The target is a cupin 2 conserved barrel domain-containing protein from Alphaproteobacteria, possibly just one domain of it. Its site combines barrel strands with neighboring loops, offering both hydrophobic and polar surface to an antibody Fv.

Target sequence: MDRQTFEAELKRDGYEVATNTTPGVKVNPEHSHPFDVRAMVVQGAITITSGSETVTYKQGDTWDLARGCLHSESYGPEGAVVLFGRKM

Starting Fv: VH: EVKLVESGGGLVQPGGSLRLACATSGFTFSDYDMSWVRQPPGKALEWLGFIRSEKYGETTEYSASVKGRFTISRDNSQSSLYLQMNTLRAEDSATYYCARHAKGGGGILQYWGQGTLVTVSA VL: DIVMTQSPSSLAVSAGEKVTMNCKSSQSVQLGIYIFNYLAWYQQKPGQSPKLLIYWASRRASGVPDRFTGSGSGTDFALTISSVQAEDLAVYYCKQSLRPHTFGGGTKLEIK

This is the structural model for those sequences.
């Protein structure tokens, strides 16, 4: 899915839109947040672990996280730019 | 209406043990993380630890000040939270509060009980 | 552990005045990628249990008057009361909720 289409869908569906840039290797330990998230990798890759599932998302890939979902994230040397929406 | 009521406080000698309870009502207890927080008379609030909801395995985390001496547990069938306090010291004298986290994480203590007083004195 | 430092430790103002109190963390209270501060403010009136005032650094809890405003990000946070009322007499605590959770030492607000 291209970025412009995804961003338009986020705005249409009432999400607050922003981007995150992580420039290189990083590990974010297990956490949760009290809002729903929809996100897309714009550049690079991110690996997300939730429960027993571990998935690596690459440019153009999207995912959803429900509020309260425990998850962790990790990044390789190229990091990632992630476009995301938060919905309260 | 969300309600939390602590009980089990009282006077105890140094080295003793005490078990606090937090009876809850007005929400589905098993869905929520729960914390214990204490406040010595005239002093600041101190977070002691929490226990996760049933969905996340009811795992616990503790502050360094109480780790190894205090144990948090829950009984989801009775909608109750517990704090087992062992090897009590004078500095453990405080009002003890239970608190329900907001759903969805973030560690926000949304609802608090009235507190129960623990006094550790010879 | 993340140390939360509040300033001032106490202050006294006249009703109607604006007050700002500060909370500084020893390291960032952001975690993850969705721009989220694990910071809340609690109000404790004399003889009462604490009450949630502000969450996520800047969102007011239900029933909290709009004169209360939370601001800041990362390590530096502030609570502002735009026009202090007599019922605002309390100790105000900031708290971070990365593990382990920690409170600041509190700011006591008195009304002259």
């Amino acid at each position: 899915m291209d970025r412009q289409t995804f961003e338009a869908e986020l705005k249409r569906d009432g999400y607050e839109v922003a981007t995150n840039t992580t420039p290189g290797v990083k590990v974010n330990p297990e956490h949760s947040h009290p809002f729903d998230v929809r996100a897309m990798v714009v550049q690079g890759a991110i690996t997300i672990t939730s429960g027993s599932e571990t998935v690596t998302y690459k440019q153009g890939d999207t995912w959803d996280l429900a509020r309260g979902c425990l998850h962790s994230e990790s990044y390789g040397p190229e990091g990632a730019v992630v476009l995301f929406g938060r919905k309260m | 209406e969300v309600k939390l009521v602590e009980s089990g406080g009282g006077l105890v000698q140094p080295g003793g043990s005490l078990r606090l309870a937090c009876a809850t009502s007005g929400f589905t207890f098993s869905d929520y993380d729960m914390s214990w927080v204490r406040q010595p008379p005239g002093k600041a609030l101190e977070w002691l630890g929490f226990i996760r909801s049933e969905k996340y395995g009811e795992t616990t985390e503790y502050s360094a000040s109480v780790k190894g001496r205090f144990t948090i547990s829950r009984d989801n069938s009775q909608s109750s939270l517990y704090l087992q306090m062992n090897t009590l010291r004078a500095e453990d004298s405080a009002t003890y509060y239970c608190a329900r986290h907001a759903k969805g994480g973030g560690g926000i203590l949304q609802y608090w009980g009235q507190g129960t007083l623990v006094t550790v004195s010879a | 552990d993340i140390v939360m430092t509040q300033s001032p430790s106490s202050l006294a103002v006249s009703a109607g005045e604006k007050v700002t109190m500060n909370c500084k963390s020893s390291q960032s209270v952001q975690l993850g990628i969705y721009i989220f501060n694990y910071l809340a403010w609690y109000q404790q009136k004399p003889g009462q249990s604490p009450k949630l005032l502000i969450y996520w650094a800047s969102r007011r809890a239900s029933g909290v008057p709009d004169r209360f405003t939370g601001s800041g990000s990362g390590t530096d946070f502030a609570l502002t009361i735009s026009s202090v009322q007599a019922e605002d007499l309390a100790v105000y605590y900031c708290k971070q909720s990365l593990r382990p959770h920690t409170f600041g030492g509190g700011t006591k607000l008195e009304i002259k």

Antibody residues are marked heavy or light and numbered sequentially along each chain; all others are the target's. Every structure and change in binding here comes from computation, not measurement.

The starting design sets its light CDR1 against strand residues such as Val37, Trp63, Val82 and Phe84, and along the loop from Pro29 to Phe35. The heavy chain meets Gly68 and Leu70. This design is the first incumbent, the running best on which each trial builds.

## Trial 1

Heavy Ser53Lys and Leu109Phe alter residues with no steady target contact, while light Ile35Gly removes a side chain resting on Phe84. Predicted binding is essentially unchanged, and the incumbent stays. Light Gly35 keeps the backbone hydrogen bond to Arg86, which needs no side chain, though heavy Tyr56 loses its bond to Gly68.

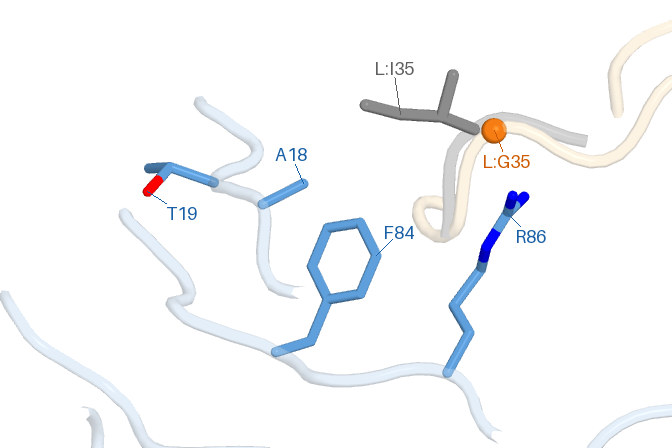
Light Ile35Gly near Phe84 and Arg86, with the old side chain gray, the new orange and target residues blue. Here and below, any dashes link polar atoms that lie close in one sampled model; some don't hold up in repeat predictions, and the text doesn't count them.

## Trial 2

Light Leu31Val shortens a residue lying against Asn28, Pro29 and His31, and light Phe36Val removes a ring from Pro34 and Phe35. The variant is predicted to bind more weakly and is dropped. It cannot be placed reliably, but valine may be too short for either patch.

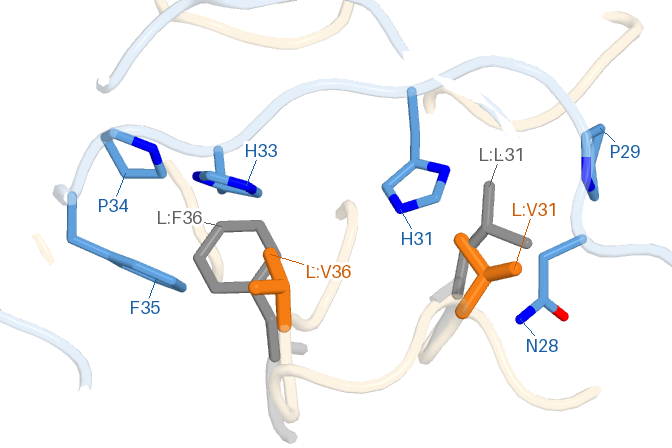
Light Leu31Val and Phe36Val beside Pro29, His31, Pro34 and Phe35.

## Trial 3

Light Leu31His changes the same leucine, together with light Trp56Tyr in CDR2, where tryptophan covers Pro34, Phe35 and Met88. The pair is computed to be unfavorable and is discarded. The binding geometry is uncertain; both mutations plausibly give up hydrophobic surface.

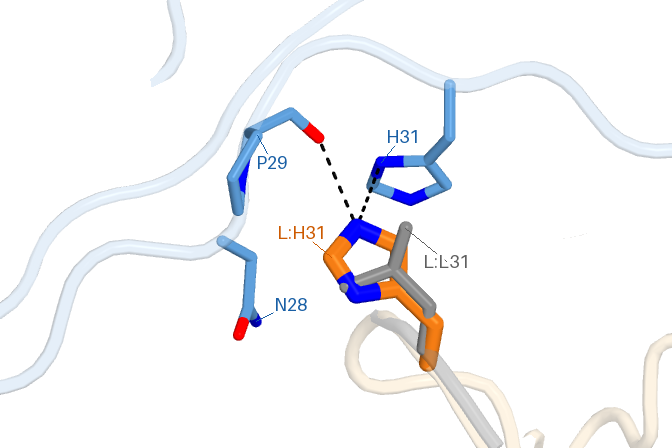
Light Leu31His with Asn28, Pro29 and His31.

## Trial 4

Light Leu31Arg puts a charge where leucine meets Pro29, and light Phe36Met makes the contact with Pro34 and Phe35 flexible. Much weaker binding is predicted, so the incumbent holds. No dependable pose emerges, though a long, charged side chain may suit the Pro29 patch poorly.

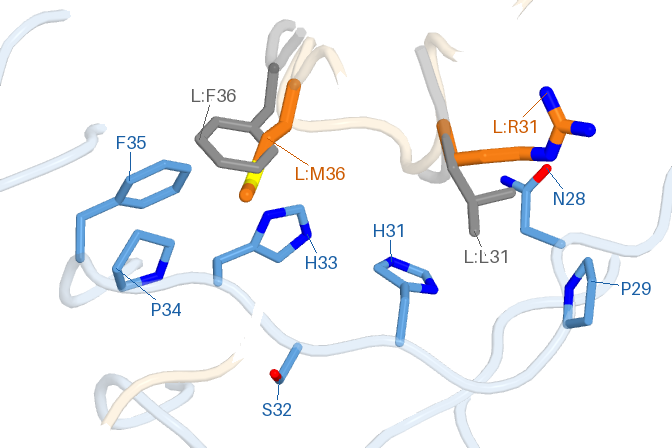
Light Phe36Met and Leu31Arg along the loop from Pro29 to Phe35.

## Trial 5

Light Ile33Leu and Ile35Leu reshape two hydrophobic residues, the first touching Asn20, Tyr75 and Val82, the second Phe84. This design is predicted to bind more tightly and becomes the incumbent. Light Leu33 trades Tyr75 for Glu73 and adds a backbone hydrogen bond to Glu73 alongside the one to Asn20. Light Leu35 keeps its predecessor's contacts. Moving the branch away from the backbone may help the loop settle against the strands.

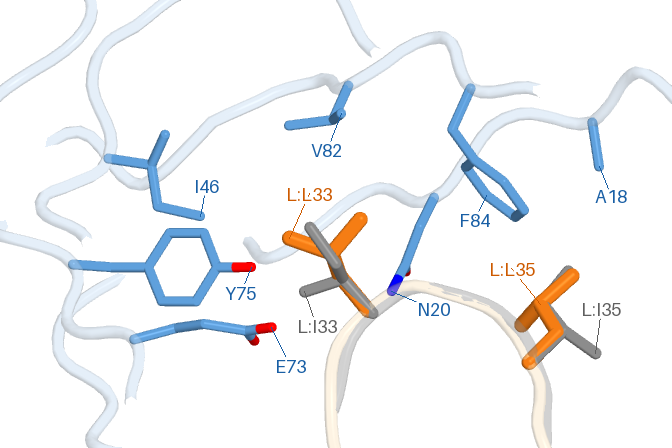
Light Ile33Leu and Ile35Leu among Asn20, Glu73, Val82 and Phe84.

## Trial 6

Light Gly32Ala adds a methyl where glycine grazes Asn20, Asn28, His31 and Glu73, and light Phe36Gln makes the partner of Pro34 and Phe35 polar. The combination is computed to be strongly unfavorable and is rejected. With the pose unresolved, crowding and lost hydrophobic packing are both possible causes.

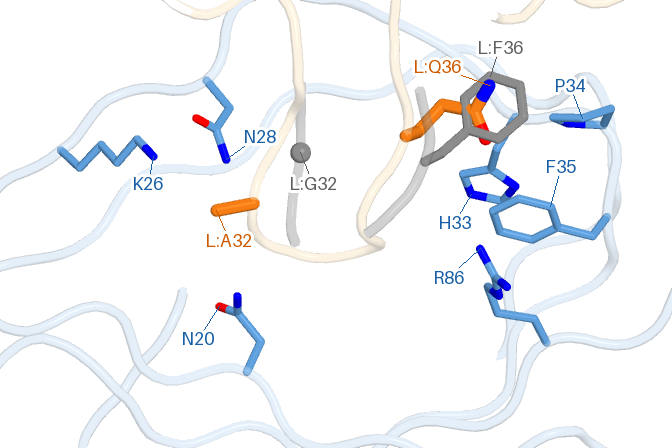
Light Phe36Gln and Gly32Ala near Asn20, Asn28, Pro34 and Phe35.

## Trial 7

Heavy Tyr56Asp replaces a CDR2 residue that lies on Leu70 and hydrogen-bonds to the Gly68 backbone. Light Phe36Ile again changes the ring beside Pro34 and Phe35. Predicted binding weakens, and neither is kept. Heavy Asp56 still touches Leu70 but lacks the bond. Light Ile36 exchanges Pro34 for Arg86, and light Leu35 loses its bond to Arg86, suggesting a shifted loop.

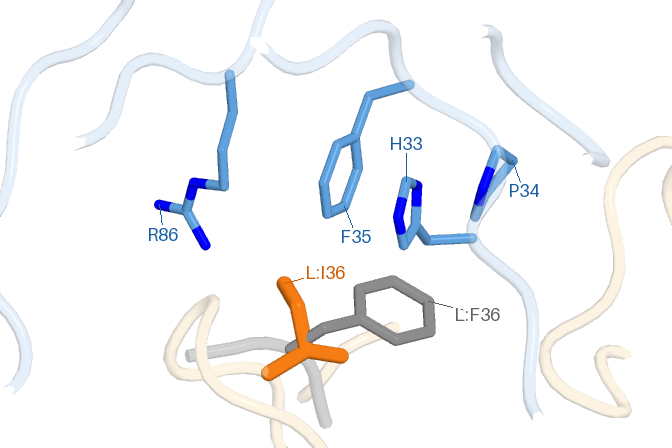
Light Phe36Ile with Pro34, Phe35 and Arg86.

## Trial 8

Heavy Tyr56Phe removes the hydroxyl that bonds to Gly68, light Gly32Ser enlarges the glycine near Asn28, and light Leu33Asp changes the residue against Asn20, Glu73 and Val82. The variant is predicted to bind far more weakly and is set aside. Its placement is unreliable, but an acid between Glu73 and nonpolar Val82 could suffer both repulsion and burial.

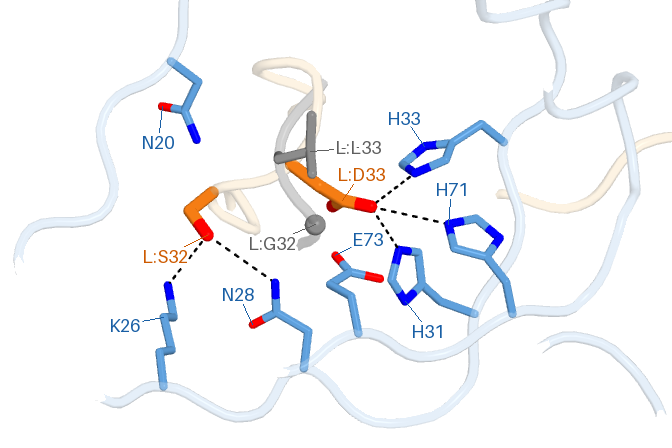
Light Leu33Asp and Gly32Ser near Asn20, Asn28 and Glu73.

## Trial 9

Heavy Gly104Leu adds a side chain in CDR3, where glycine bonds backbone to backbone with Gly68. Light Leu33Pro alters the contact with Asn20, Glu73 and Val82, and light Leu98Val a residue with no steady contact. Together they are computed to be favorable, and all enter the incumbent.

Heavy Leu104 gives up the bond but lies against Pro34 and Arg67. Light Pro33 retains Glu73, Val82 and the bond to Asn20. Elsewhere, heavy Arg52 gains a salt bridge to Glu30, heavy Tyr56 bonds to the Leu70 backbone, and light Arg99 reaches Pro29. Broader packing and a stiffer loop may both contribute.

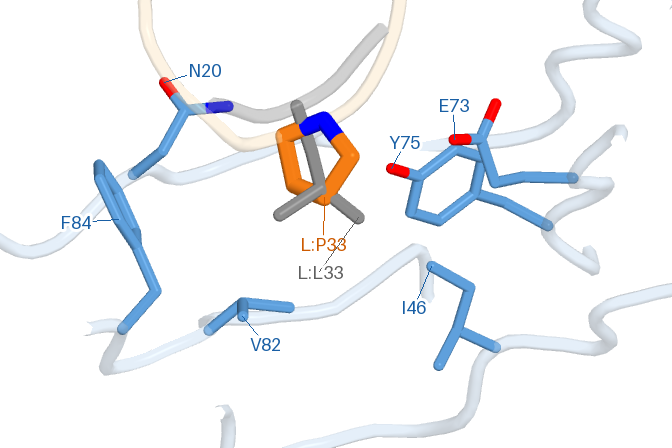
Light Leu33Pro among Asn20, Glu73 and Val82.

## Trial 10

Heavy Leu104Gly, light Pro33Ile and light Val98Leu restore the starting residues, removing the leucine on Pro34 and Arg67 and the proline on Glu73 and Val82. Weaker binding is predicted, and the incumbent remains. The Gly68 backbone bond returns and light Ile33 reaches Ile46, but the Glu30 salt bridge and light Arg99's contact with Pro29 disappear. This supports the previous trio without singling out a member.

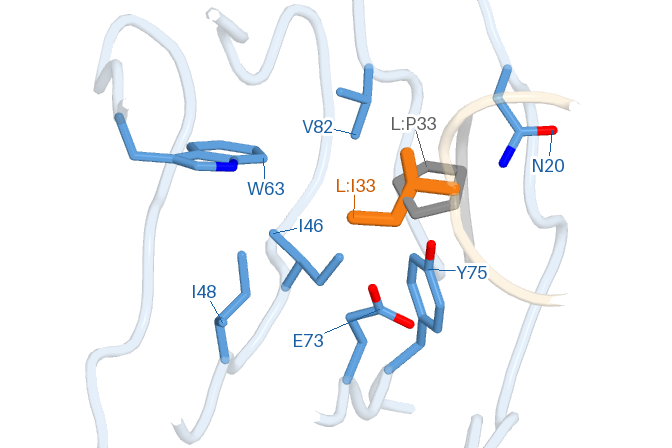
Light Pro33Ile with Ile46, Glu73 and Val82.

## Trial 11

Light Gln30Tyr changes a residue that just brushes Lys26. Light Tyr34Pro replaces a ring nestled among His33, Phe35, Val37, Leu65 and Phe84, in a residue that hydrogen-bonds to Trp63 and, through its backbone, Arg86. The mutations are computed to be highly unfavorable and are abandoned. No trustworthy pose results; proline probably leaves the pocket largely empty.

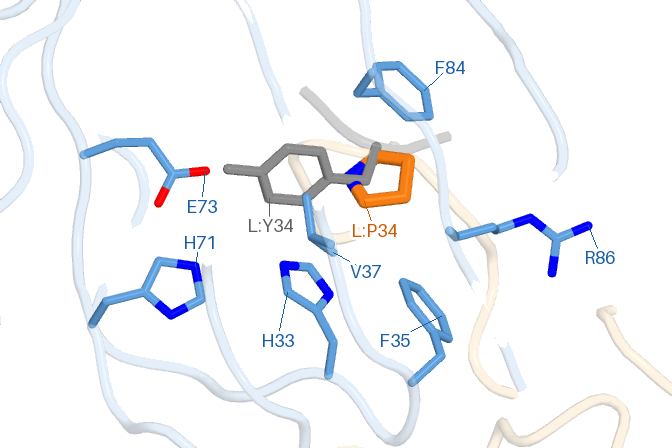
Light Tyr34Pro with Phe35, Val37, Phe84 and Arg86.

## Trial 12

Light Pro33Trp and Tyr34Trp enlarge both the residue on Glu73 and Val82 and the pocket tyrosine. Predicted binding falls sharply, leaving the incumbent in place. The geometry is again uncertain, but adjacent tryptophans may overfill the site, and neither offers tyrosine's hydroxyl to Trp63.

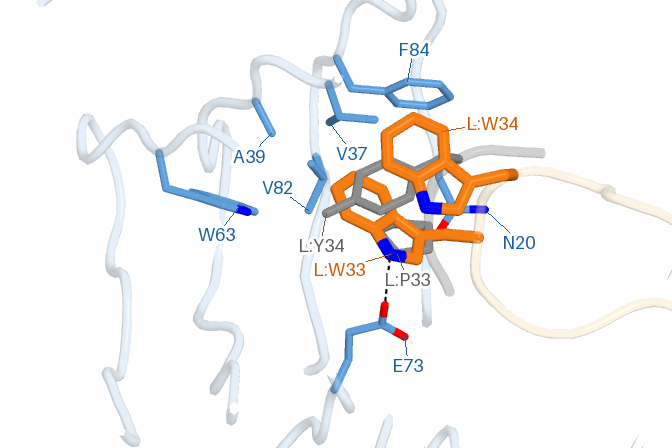
Light Tyr34Trp and Pro33Trp among Val37, Trp63, Val82 and Phe84.

## Trial 13

Light Gly32Leu, Phe36Leu and Trp56Leu replace the glycine skimming Asn20 and Asn28, the ring on Pro34 and Phe35, and the tryptophan on Pro34. The design is predicted to bind much more weakly and is dropped. Light Leu32 gains contact with Asn20 and a backbone bond to Asn28, light Leu36 shifts from Pro34 to His33, and light Leu56 still meets Pro34. However, light Leu31 loses Pro29, light Tyr34 loses Phe35, and light Leu35 loses its Arg86 bond, suggesting that the whole loop is displaced.

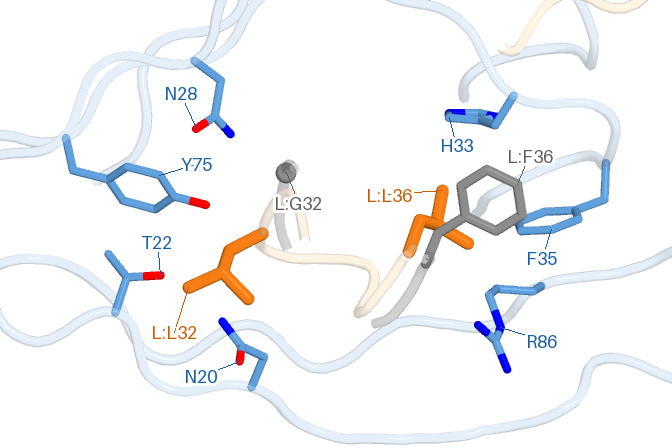
Light Gly32Leu and Phe36Leu near Asn20, Asn28, His33 and Phe35.

## Trial 14

Heavy Ser53Asn and Lys103Pro change CDR2 and CDR3 residues with no lasting target contact. Tighter binding is predicted, and both join the incumbent. Neither new residue engages the target, but heavy Leu104 now also lies against Gly68. The proline may steady its neighbor, though contacts alone do not explain the gain.

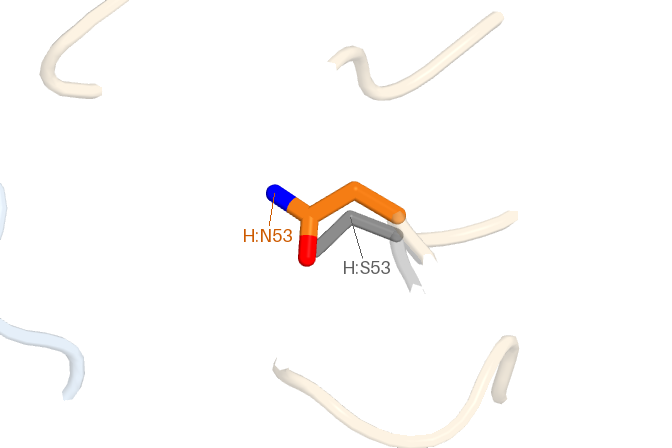
Heavy Ser53Asn, with no target residue near enough to draw.

## Trial 15

Light Leu31Thr shortens the residue on Asn28, Pro29 and His31, and light Leu35Gly strips the side chain from Asn20 and Phe84. Light Arg99His replaces a CDR3 residue that touches Pro29 and bonds to the Glu30 backbone. The set is computed to be very unfavorable and is rejected. Light Thr31 retains only His31, light Gly35 merely grazes Arg86, and light His99 makes no steady contact. Lost packing is the likely cost.

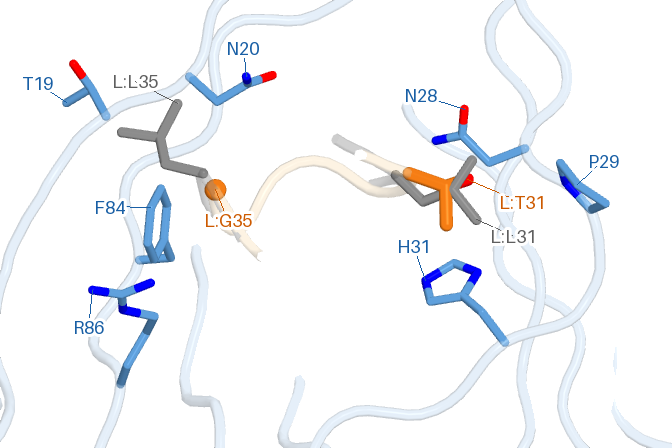
Light Leu35Gly and Leu31Thr near Pro29, His31, Phe84 and Arg86.

## Trial 16

Light Arg99His, at the contact with Pro29 and Glu30, is now paired with light Leu39Phe, which has no steady target partner. Predicted binding holds about level, and the incumbent stays. Neither new residue engages the target, so the arginine's contacts seem dispensable, unless the phenylalanine compensates.

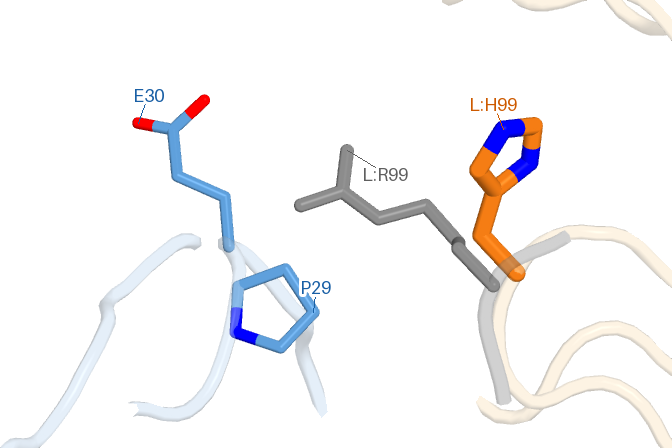
Light Arg99His beside Pro29 and Glu30.

## Trial 17

Light Leu31Thr and Leu35Gly recur alone, removing the leucines on the Pro29 patch and on Asn20 and Phe84. The variant is predicted to bind far more weakly and is discarded. The new residues sit as in trial 15, while light Pro33 loses Val82 and light Arg99 loses Pro29. This pair therefore suffices for a large loss. Light Gly35 is tolerated in trial 1, which points toward light Thr31, although that background differs.

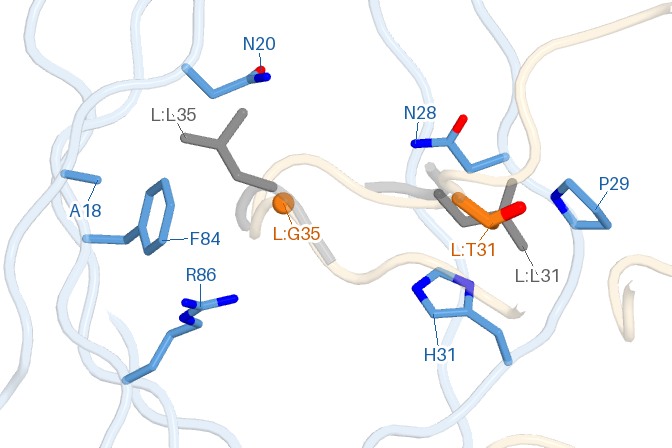
Light Leu31Thr and Leu35Gly with Asn28, Pro29, His31 and Phe84.

## The overall best

The best design, from trial 14, carries heavy Ser53Asn, Lys103Pro and Gly104Leu with light Ile33Pro, Ile35Leu and Leu98Val. It is predicted to bind far more tightly than the start, with a confidently modelled interface.

Final Fv: VH: EVKLVESGGGLVQPGGSLRLACATSGFTFSDYDMSWVRQPPGKALEWLGFIRNEKYGETTEYSASVKGRFTISRDNSQSSLYLQMNTLRAEDSATYYCARHAPLGGGILQYWGQGTLVTVSA VL: DIVMTQSPSSLAVSAGEKVTMNCKSSQSVQLGPYLFNYLAWYQQKPGQSPKLLIYWASRRASGVPDRFTGSGSGTDFALTISSVQAEDLAVYYCKQSVRPHTFGGGTKLEIK

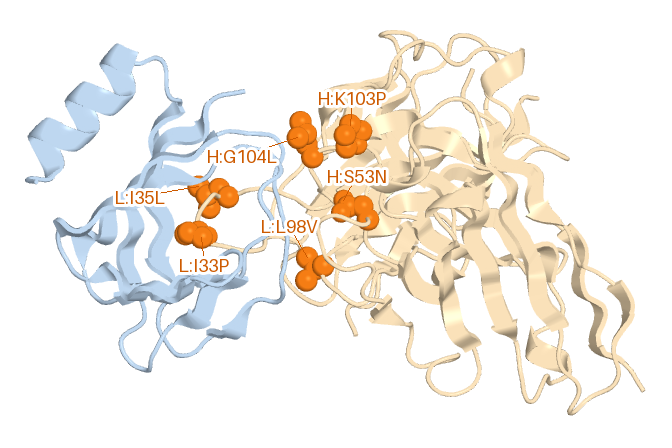
The final complex, with the target pale blue, the antibody pale orange and side chains differing from the start as orange spheres.

## What the target wants

The predictions favor a closely fitted, mostly hydrophobic light CDR1. Light Tyr34 fills the pocket by Val37, Leu65 and Phe84 and bonds to Trp63, light Leu31 covers Pro29 and His31, and the rings of light Phe36 and Trp56 lie on Pro34. Light position 33 suits proline or leucine against Val82, while light Leu35 meets Phe84 and bonds through its backbone to Arg86.

On the heavy chain, the favored arrangement places Leu104, preceded by Pro103, against the target's Pro34, Arg67 and Gly68. Heavy Tyr56 lies on Leu70, and heavy Arg52 pairs with Glu30.

The predictions argue against adding a side chain at light Gly32, shortening or adding polarity to light Leu31, putting an acid or a bulky ring at light position 33, and replacing the interface aromatics. Because every trial combines mutations, these preferences are inferred from patterns rather than established one residue at a time.